# Binder design against a Uma2 family endonuclease

The target was a Uma2 family endonuclease from an Acidobacteriaceae bacterium.

Target sequence: MKEDICMATAARLTIAEFEQQYGAEKPYYEYWYGEPVQKSMPTWLHALLQRILTNLLCEAGYEAGAEVKLRIDPDFQPIPDIIATRAPIELPYPTRAVDVVIEILSDEDRMARILTKCRAYESWGFEQIYVVDSNARLIFRWIDRRLEEVNSVASIPVDRVWSALDQRLQ

Starting minibinder: VRVPNGGSADVTVTDDGDNPIIVRVKFEDGKLTIEFSENIVDVDYRMKIRRIDDDDDDDDDDVIIITFTRVPRR

Modelled complex:
């Protein structure tokens, strides 16, 4: 027996092994069915937009937080850019969906990963799922396998988001 | 793919003819909708969206361009 054809099973991490190896790393790693998946290095535009949306959600009456781990499934624990809730949220990490989740796209985002996240968020029970394309200046709502362009995010006019961004860039 | 306002298009995203994702793009009344089939592709793609104003006409029509770029596996 010269070669071992069965290679993949030894590379998958338990959640405990993942936390030990990747739990303190930045940019943060997400747990995807035994695989560590690193989030993109944040740009200034991404960080600023994340803060703007978080602040506007709080102004609208939500409690909003950035980069909070979701324990959707023992094997799938993503870290969305923003979540927001009007109800109490579980500590230290949510194990039930809340009201709003927002993903801000980076240049490195892969289509399959965006689809997987949106489907998981919807299945888990988020009421409103948004995807933000900062380069195209478009905000989408995810509903039943569709990204639909919207004019508001949780009752916040989209024009207000872009205006706030432009003010902060100059 | 190029989709003028009032138009639609289907785009197949696949590796070498296996189980493709069908991406349906609709651009109606100035609003973009992108619908995905249930399939999962083995090859990752990046989807880039551009919105272009066409100022050459009386009826100020916009155009959506969506580009799919294959991402190498690492």
């Amino acid at each position: 027996m010269k070669e071992d054809i069965c290679m993949a099973t030894a590379a998958r991490l338990t959640i405990a092994e993942f936390e030990q190896q990747y739990g303190a790393e930045k940019p943060y790693y997400e747990y995807w069915y035994g695989e560590p998946v690193q989030k993109s290095m944040p740009t200034w535009l991404h960080a600023l937009l994340q803060r703007i949306l978080t602040n506007l959600l709080c102004e609208a009456g939500y409690e909003a937080g950035a980069e909070v781990k979701l324990r959707i499934d023992p094997d799938f624990q993503p870290i969305p850019d923003i979540i927001a809730t009007r109800a109490p949220i579980e500590l230290p990490y949510p194990t039930r969906a809340v009201d709003v989740v927002i993903e801000i796209l980076s240049d490195e985002d892969r289509m399959a990963r965006i689809l997987t996240k949106c489907r998981a968020y919807e299945s888990w029970g988020f009421e409103q799922i948004y995807v933000v394309d900062s380069n195209a200046r478009l905000i989408f709502r995810w509903i039943d396998r569709r990204l639909e362009e919207v004019n508001s995010v949780a009752s916040i006019p989209v024009d207000r988001v872009w205006s706030a961004l432009d003010q902060r860039l100059q | 793919v190029r989709v003028p306002n009032g138009g639609s298009a289907d785009v197949t995203v696949t590796d070498d003819g296996d189980n493709p994702i069908i991406v349906r793009v609709k651009f109606e009344d100035g609003k973009l909708t992108i619908e995905f089939s249930e399939n999962i592709v083995d090859v990752d793609y990046r989807m880039k969206i551009r919105r272009i104003d066409d100022d050459d006409d009386d009826d100020d029509d916009d155009v959506i361009i969506i580009t799919f770029t294959r991402v190498p596996r690492r």

All structures here were predicted, and every binding outcome was computed from them rather than measured.

## The contact around target residues 107–116

Round 1 introduced V41E/R46Y into the binder. V41, in a loop, had no stable partner, while strand residue R46 hydrogen-bonded to the backbone of the target's D107. Computed binding went up, and this design became the reference, the basis for further replacements. E41 hydrogen-bonded to the target's T116, and Y46 lay along its E108, D109 and R110. Either the new polar contact or the broad aromatic surface could have helped.

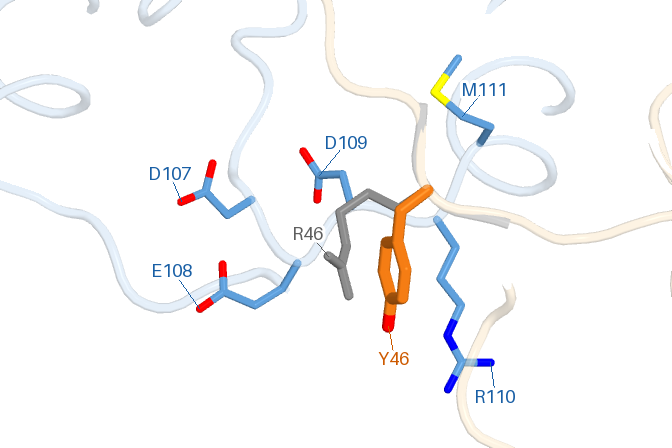
R46Y beside target residues D107 to M111, with the old side chain gray, the new one orange and the target's residues blue. In every panel, a dashed line is a polar contact in that particular model; the description keeps to bonds found in a majority of the models.

## The paired strands and neighboring loop

Round 2 tried F36M/E38M. The binder's F36 nestled among the target's L115, W142 and L147, and the backbone of loop residue E38 hydrogen-bonded to target R119. Predicted binding was weaker. M38 kept that bond, but M36 lost L147, suggesting that a flexible chain filled this hydrophobic patch less well than a ring.

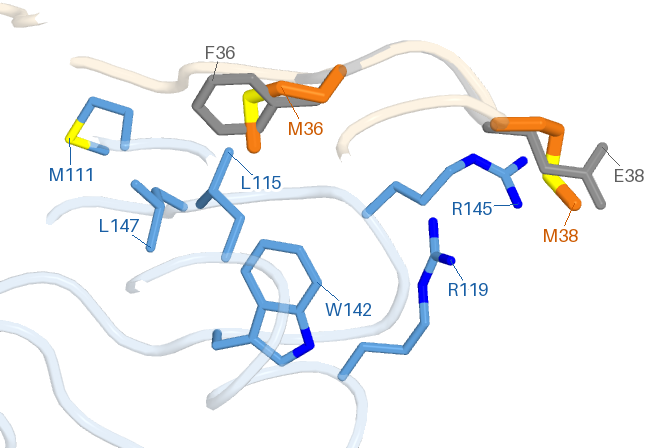
F36M/E38M with target residues M111, L115, R119, W142, R145 and L147.

Round 3 combined E38G/E41D/M47Q, at binder positions that contacted the target's R119, T116 and M111, respectively. Computed binding held about level, so the reference stayed. G38 lost its backbone bond, D41 traded T116 for a salt bridge with R119, and Q47 still touched M111. The new charge pair may have offset the losses.

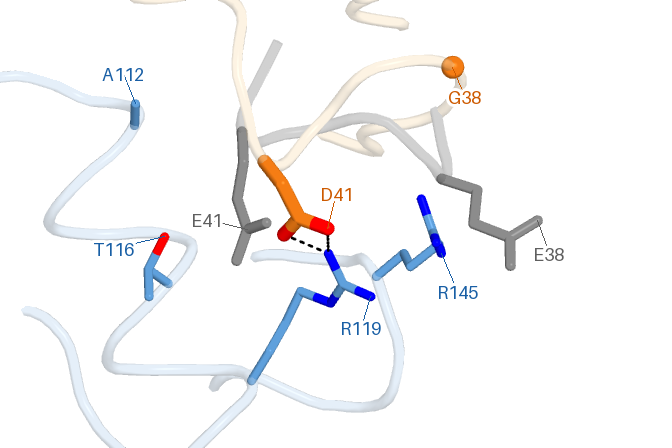
E41D/E38G with target residues A112, T116, R119 and R145.

In round 4, L32K/T33Y/I34V altered the binder strand that paired with the target's. L32 and I34 both rested against target F140, while T33 only grazed residues 146–148. The result was far less likely to bind, by the model. Backbone pairing survived, K32 formed a salt bridge with E149, and Y33 met R146 and E148. However, neither K32 nor the shorter V34 reached F140, and the polar gains probably could not repay that lost hydrophobic contact.

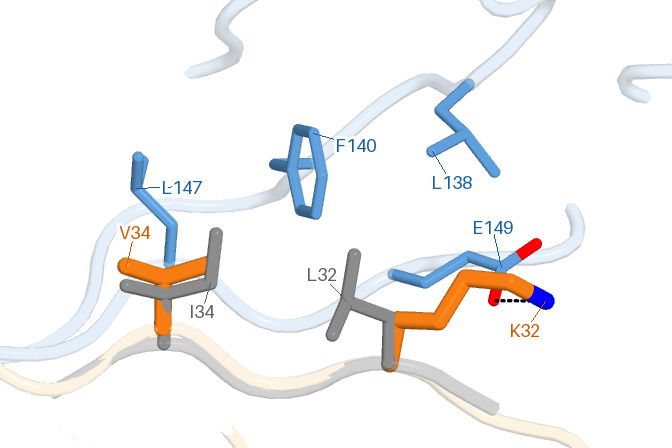
L32K/I34V with target residues L138, F140, L147 and E149.

Round 5 made E35Q/F36S/R51K. The binder's E35 leaned on target R146, F36 occupied the hydrophobic patch, and R51 formed a salt bridge with target E149. Computed binding went down. Q35 and K51 preserved their contacts, leaving S36 as the likeliest cause: small and polar, it merely brushed L115 and R145.

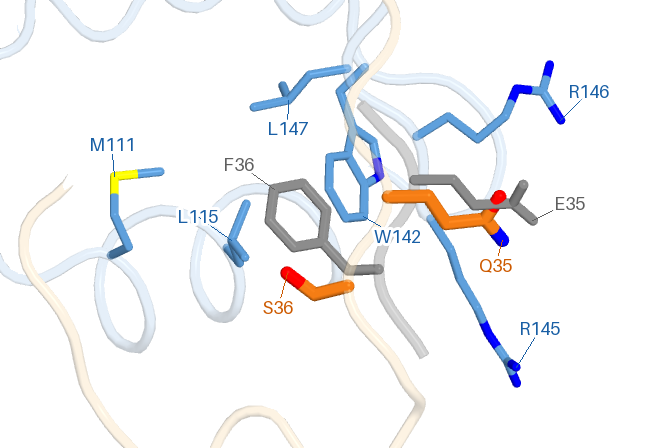
F36S/E35Q with target residues including L115, W142, R146 and L147.

Round 6 brought L32H/T33V, replacing the leucine on target F140 and its lightly engaged neighbor. Predicted binding was much weaker. H32 added a hydrogen bond to E149, and V33 touched R146 and E148, but position 32 again left F140. This time I34 was intact, which pointed more directly to the leucine.

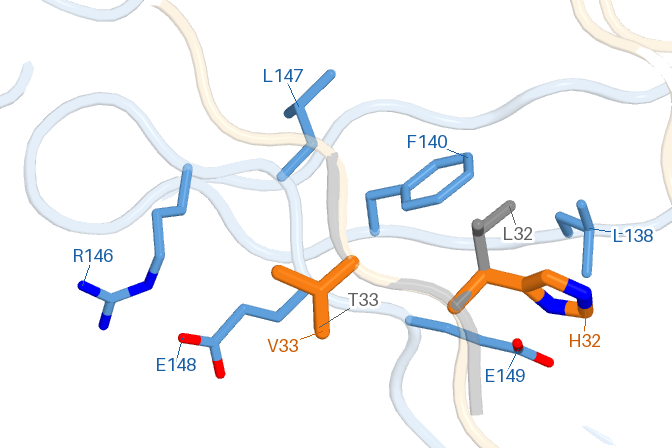
L32H/T33V with target residues L138, F140 and R146 to E149.

Round 7 placed aromatics at binder positions contacting the target's F140, R146 and R119, through L32Y/E35W/E38Y. The combination was predicted to diminish binding sharply. W35 and Y38 both met R145, but Y32 lay against E149 instead of F140, and the binder's D44 lost A112. Extra bulk apparently did not substitute for the leucine's fit.

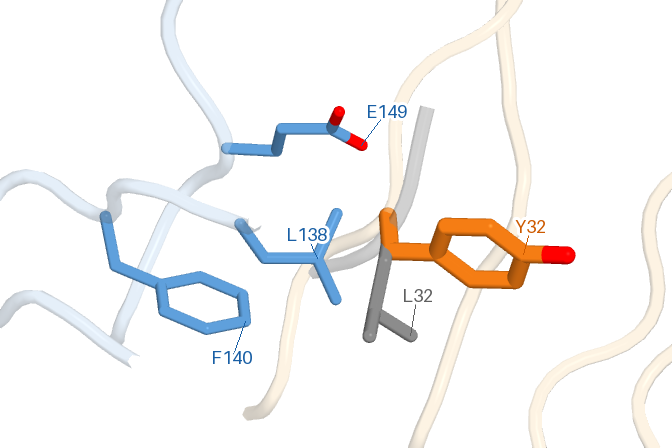
L32Y with target residues L138, F140 and E149.

Round 8 kept every charge with E35D/E38D/K48R. E35 touched target R146, E38 bonded to R119, and K48 skimmed D107. Predicted binding was essentially unchanged, as was the reference. D35 retained R146, D38 had no lasting partner, and R48 hydrogen-bonded to D107's backbone. As in round 3, the bond from position 38 seemed dispensable.

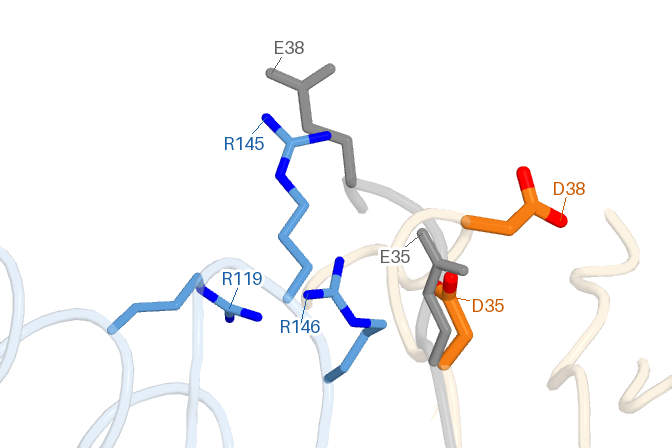
E35D/E38D with target residues R119, R145 and R146.

Round 9 tested I34M/E35M/D44N. I34 contacted target F140 and E35 contacted R146, while loop residue D44 made a salt bridge with R110 and a hydrogen bond to A112's backbone. By the model, this variant was about as likely to bind as the reference, which remained. M34 kept F140 and added side-chain contact with L147, and M35 stayed on R146. N44 still touched R110 without either polar bond, so neither acid appeared essential in this combination.

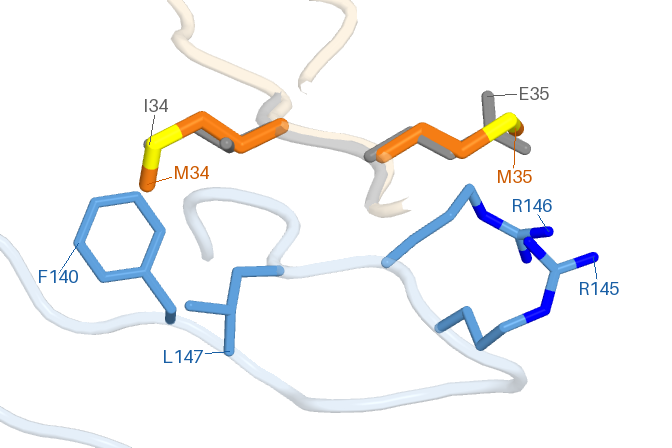
I34M/E35M with target residues F140, R145, R146 and L147.

Round 10 paired L32W/E41Q, where the old side chains met the target's F140 and T116. Computed binding fell steeply. W32 touched L138 and E149 but missed F140, and Q41 stayed near T116 without the hydrogen bond. Since even a large hydrophobic ring did not reach F140, leucine's shape probably mattered as well as its nonpolar character.

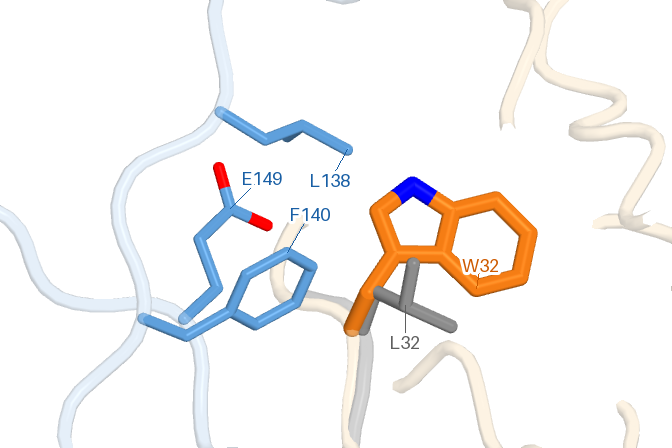
L32W with target residues L138, F140 and E149.

## The binder loop and the target helix

Round 11 removed loop acids with E41K/D44Y. E41 had bonded to the target's T116, and D44 to R110 and A112. The pair was predicted to diminish binding. K41 found no regular partner, and Y44 kept only a surface contact with R110. A lysine was plausibly unwelcome near this arginine-rich helix, though the tyrosine may have shared the blame.

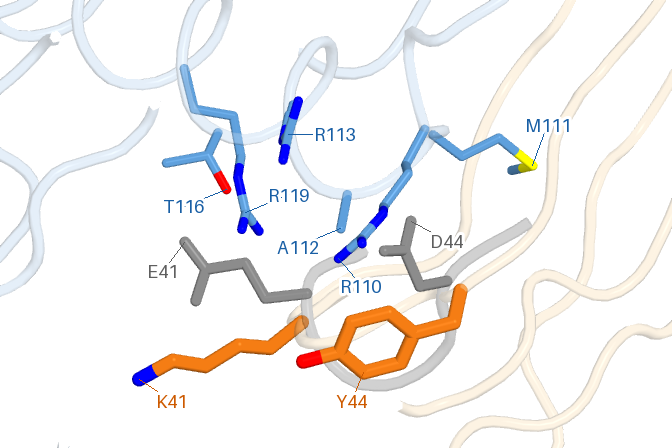
D44Y/E41K with target residues R110 to R113, T116 and R119.

Round 12, F36Q/D44G, replaced both the ring in the target's hydrophobic patch and the acid beside R110. Predicted binding was far weaker. Q36 retained only L115 and lost its backbone pairing with R145, G44 made no persistent contact, and the binder's I40 came away from L115 and R119. Losing both side chains may have loosened the loop between them.

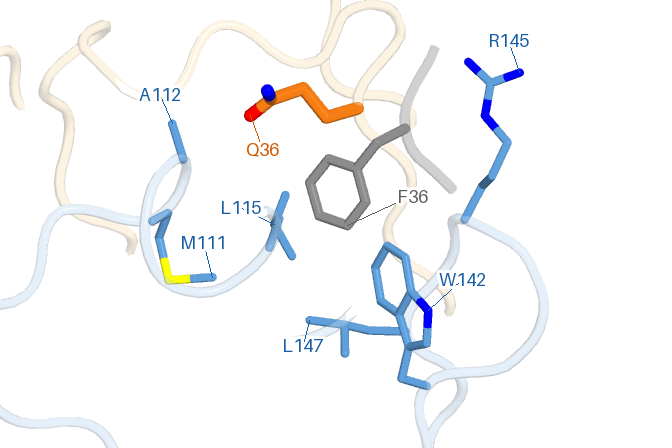
F36Q with target residues including L115, W142, R145 and L147.

Round 13 introduced I40E/Y45L. Loop residue I40 sat against the target's L115 and R119, while Y45 met M111 through both ring and backbone. The model rated this design less likely to bind. E40 still touched L115 and gained a salt bridge with R119, while L45 kept only the backbone bond. A charge beside L115, the lost ring contact, or both could explain the decline.

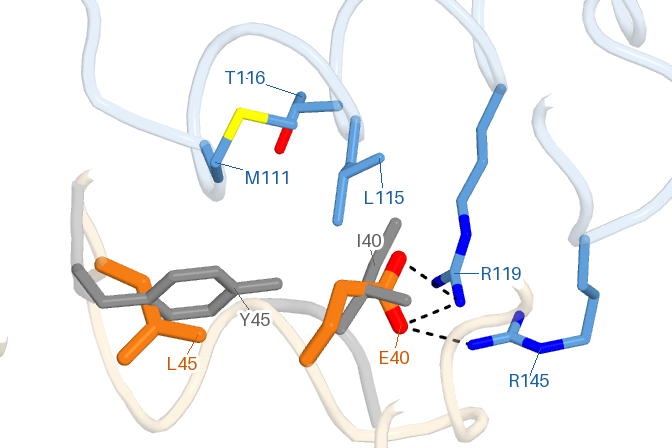
I40E/Y45L with target residues M111, L115, T116, R119 and R145.

Round 14 applied F36D/I40V to binder side chains that shared target L115. Computed binding dropped. D36 formed salt bridges with R119 and R145 but gave up L115 and L147, and V40 scarcely reached the target. Charge pairing apparently could not compensate for uncovering the hydrophobic surface.

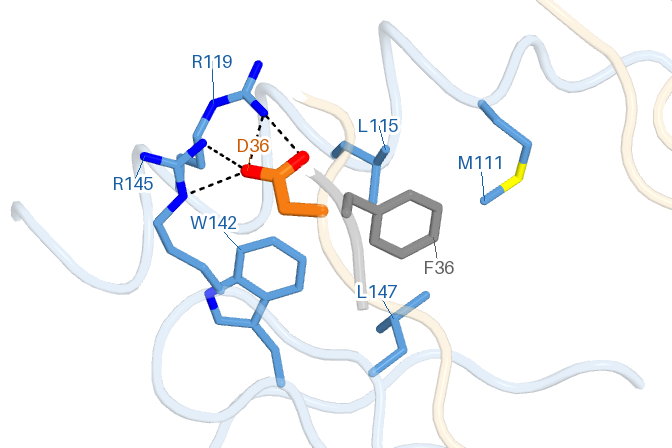
F36D with target residues including L115, R119, W142 and R145.

Round 15 made I40F/D58N/V71I, all in binder loops. I40 contacted the target's L115 and R119, D58 had no consistent partner, and V71 touched R110. Predicted binding was stronger, and this became the reference. F40 kept the old contacts and extended to W142 and R145, while N58 and I71 behaved like their predecessors. The ring was therefore the likeliest contributor, as aromatics can both cover nonpolar surface and stack against arginines, but no variant isolated it.

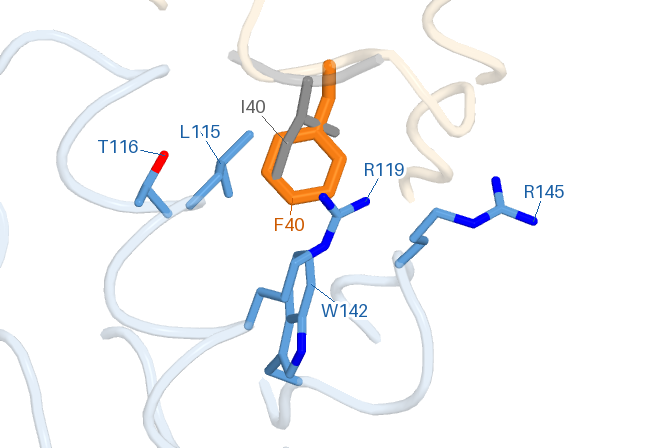
I40F with target residues L115, T116, R119, W142 and R145.

## The interface as a whole

The best design overall came from round 15 and carried I40F/V41E/R46Y/D58N/V71I relative to the start.

Final sequence: VRVPNGGSADVTVTDDGDNPIIVRVKFEDGKLTIEFSENFEDVDYYMKIRRIDDDDDNDDDDVIIITFTRIPRR

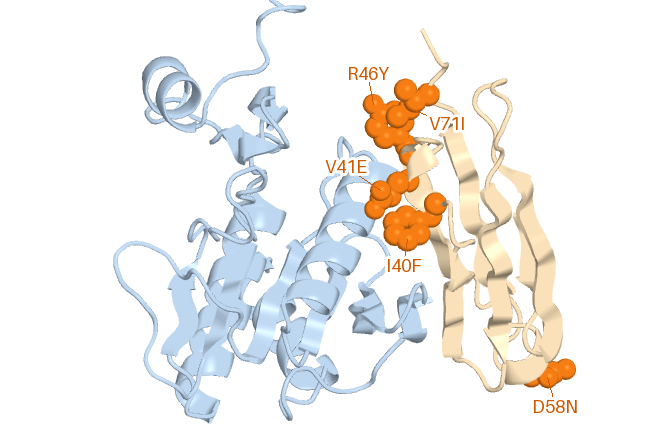
The final complex, with the target pale blue, the binder pale orange and side chains that differ from the start as orange spheres.

The predictions favored a binder strand paired with target residues 145–149 and supported by well-fitted hydrophobic side chains. They preferred leucine at binder position 32 and isoleucine or methionine at 34, both against target F140. They also favored phenylalanines at 36 and 40, covering the target's L115 and W142.

Toward the target's 107–119 stretch, the favored designs had an acid at binder position 41, aspartate or asparagine at 44, and tyrosines at 45 and 46, although these were tested only in combinations. Positions 35 and 38 appeared more forgiving.

The predictions argued most strongly against replacing L32 with a charged or aromatic residue, and consistently against removing the ring at 36. Designs that traded hydrophobic contact at those positions for hydrogen bonds or salt bridges all had weaker computed binding.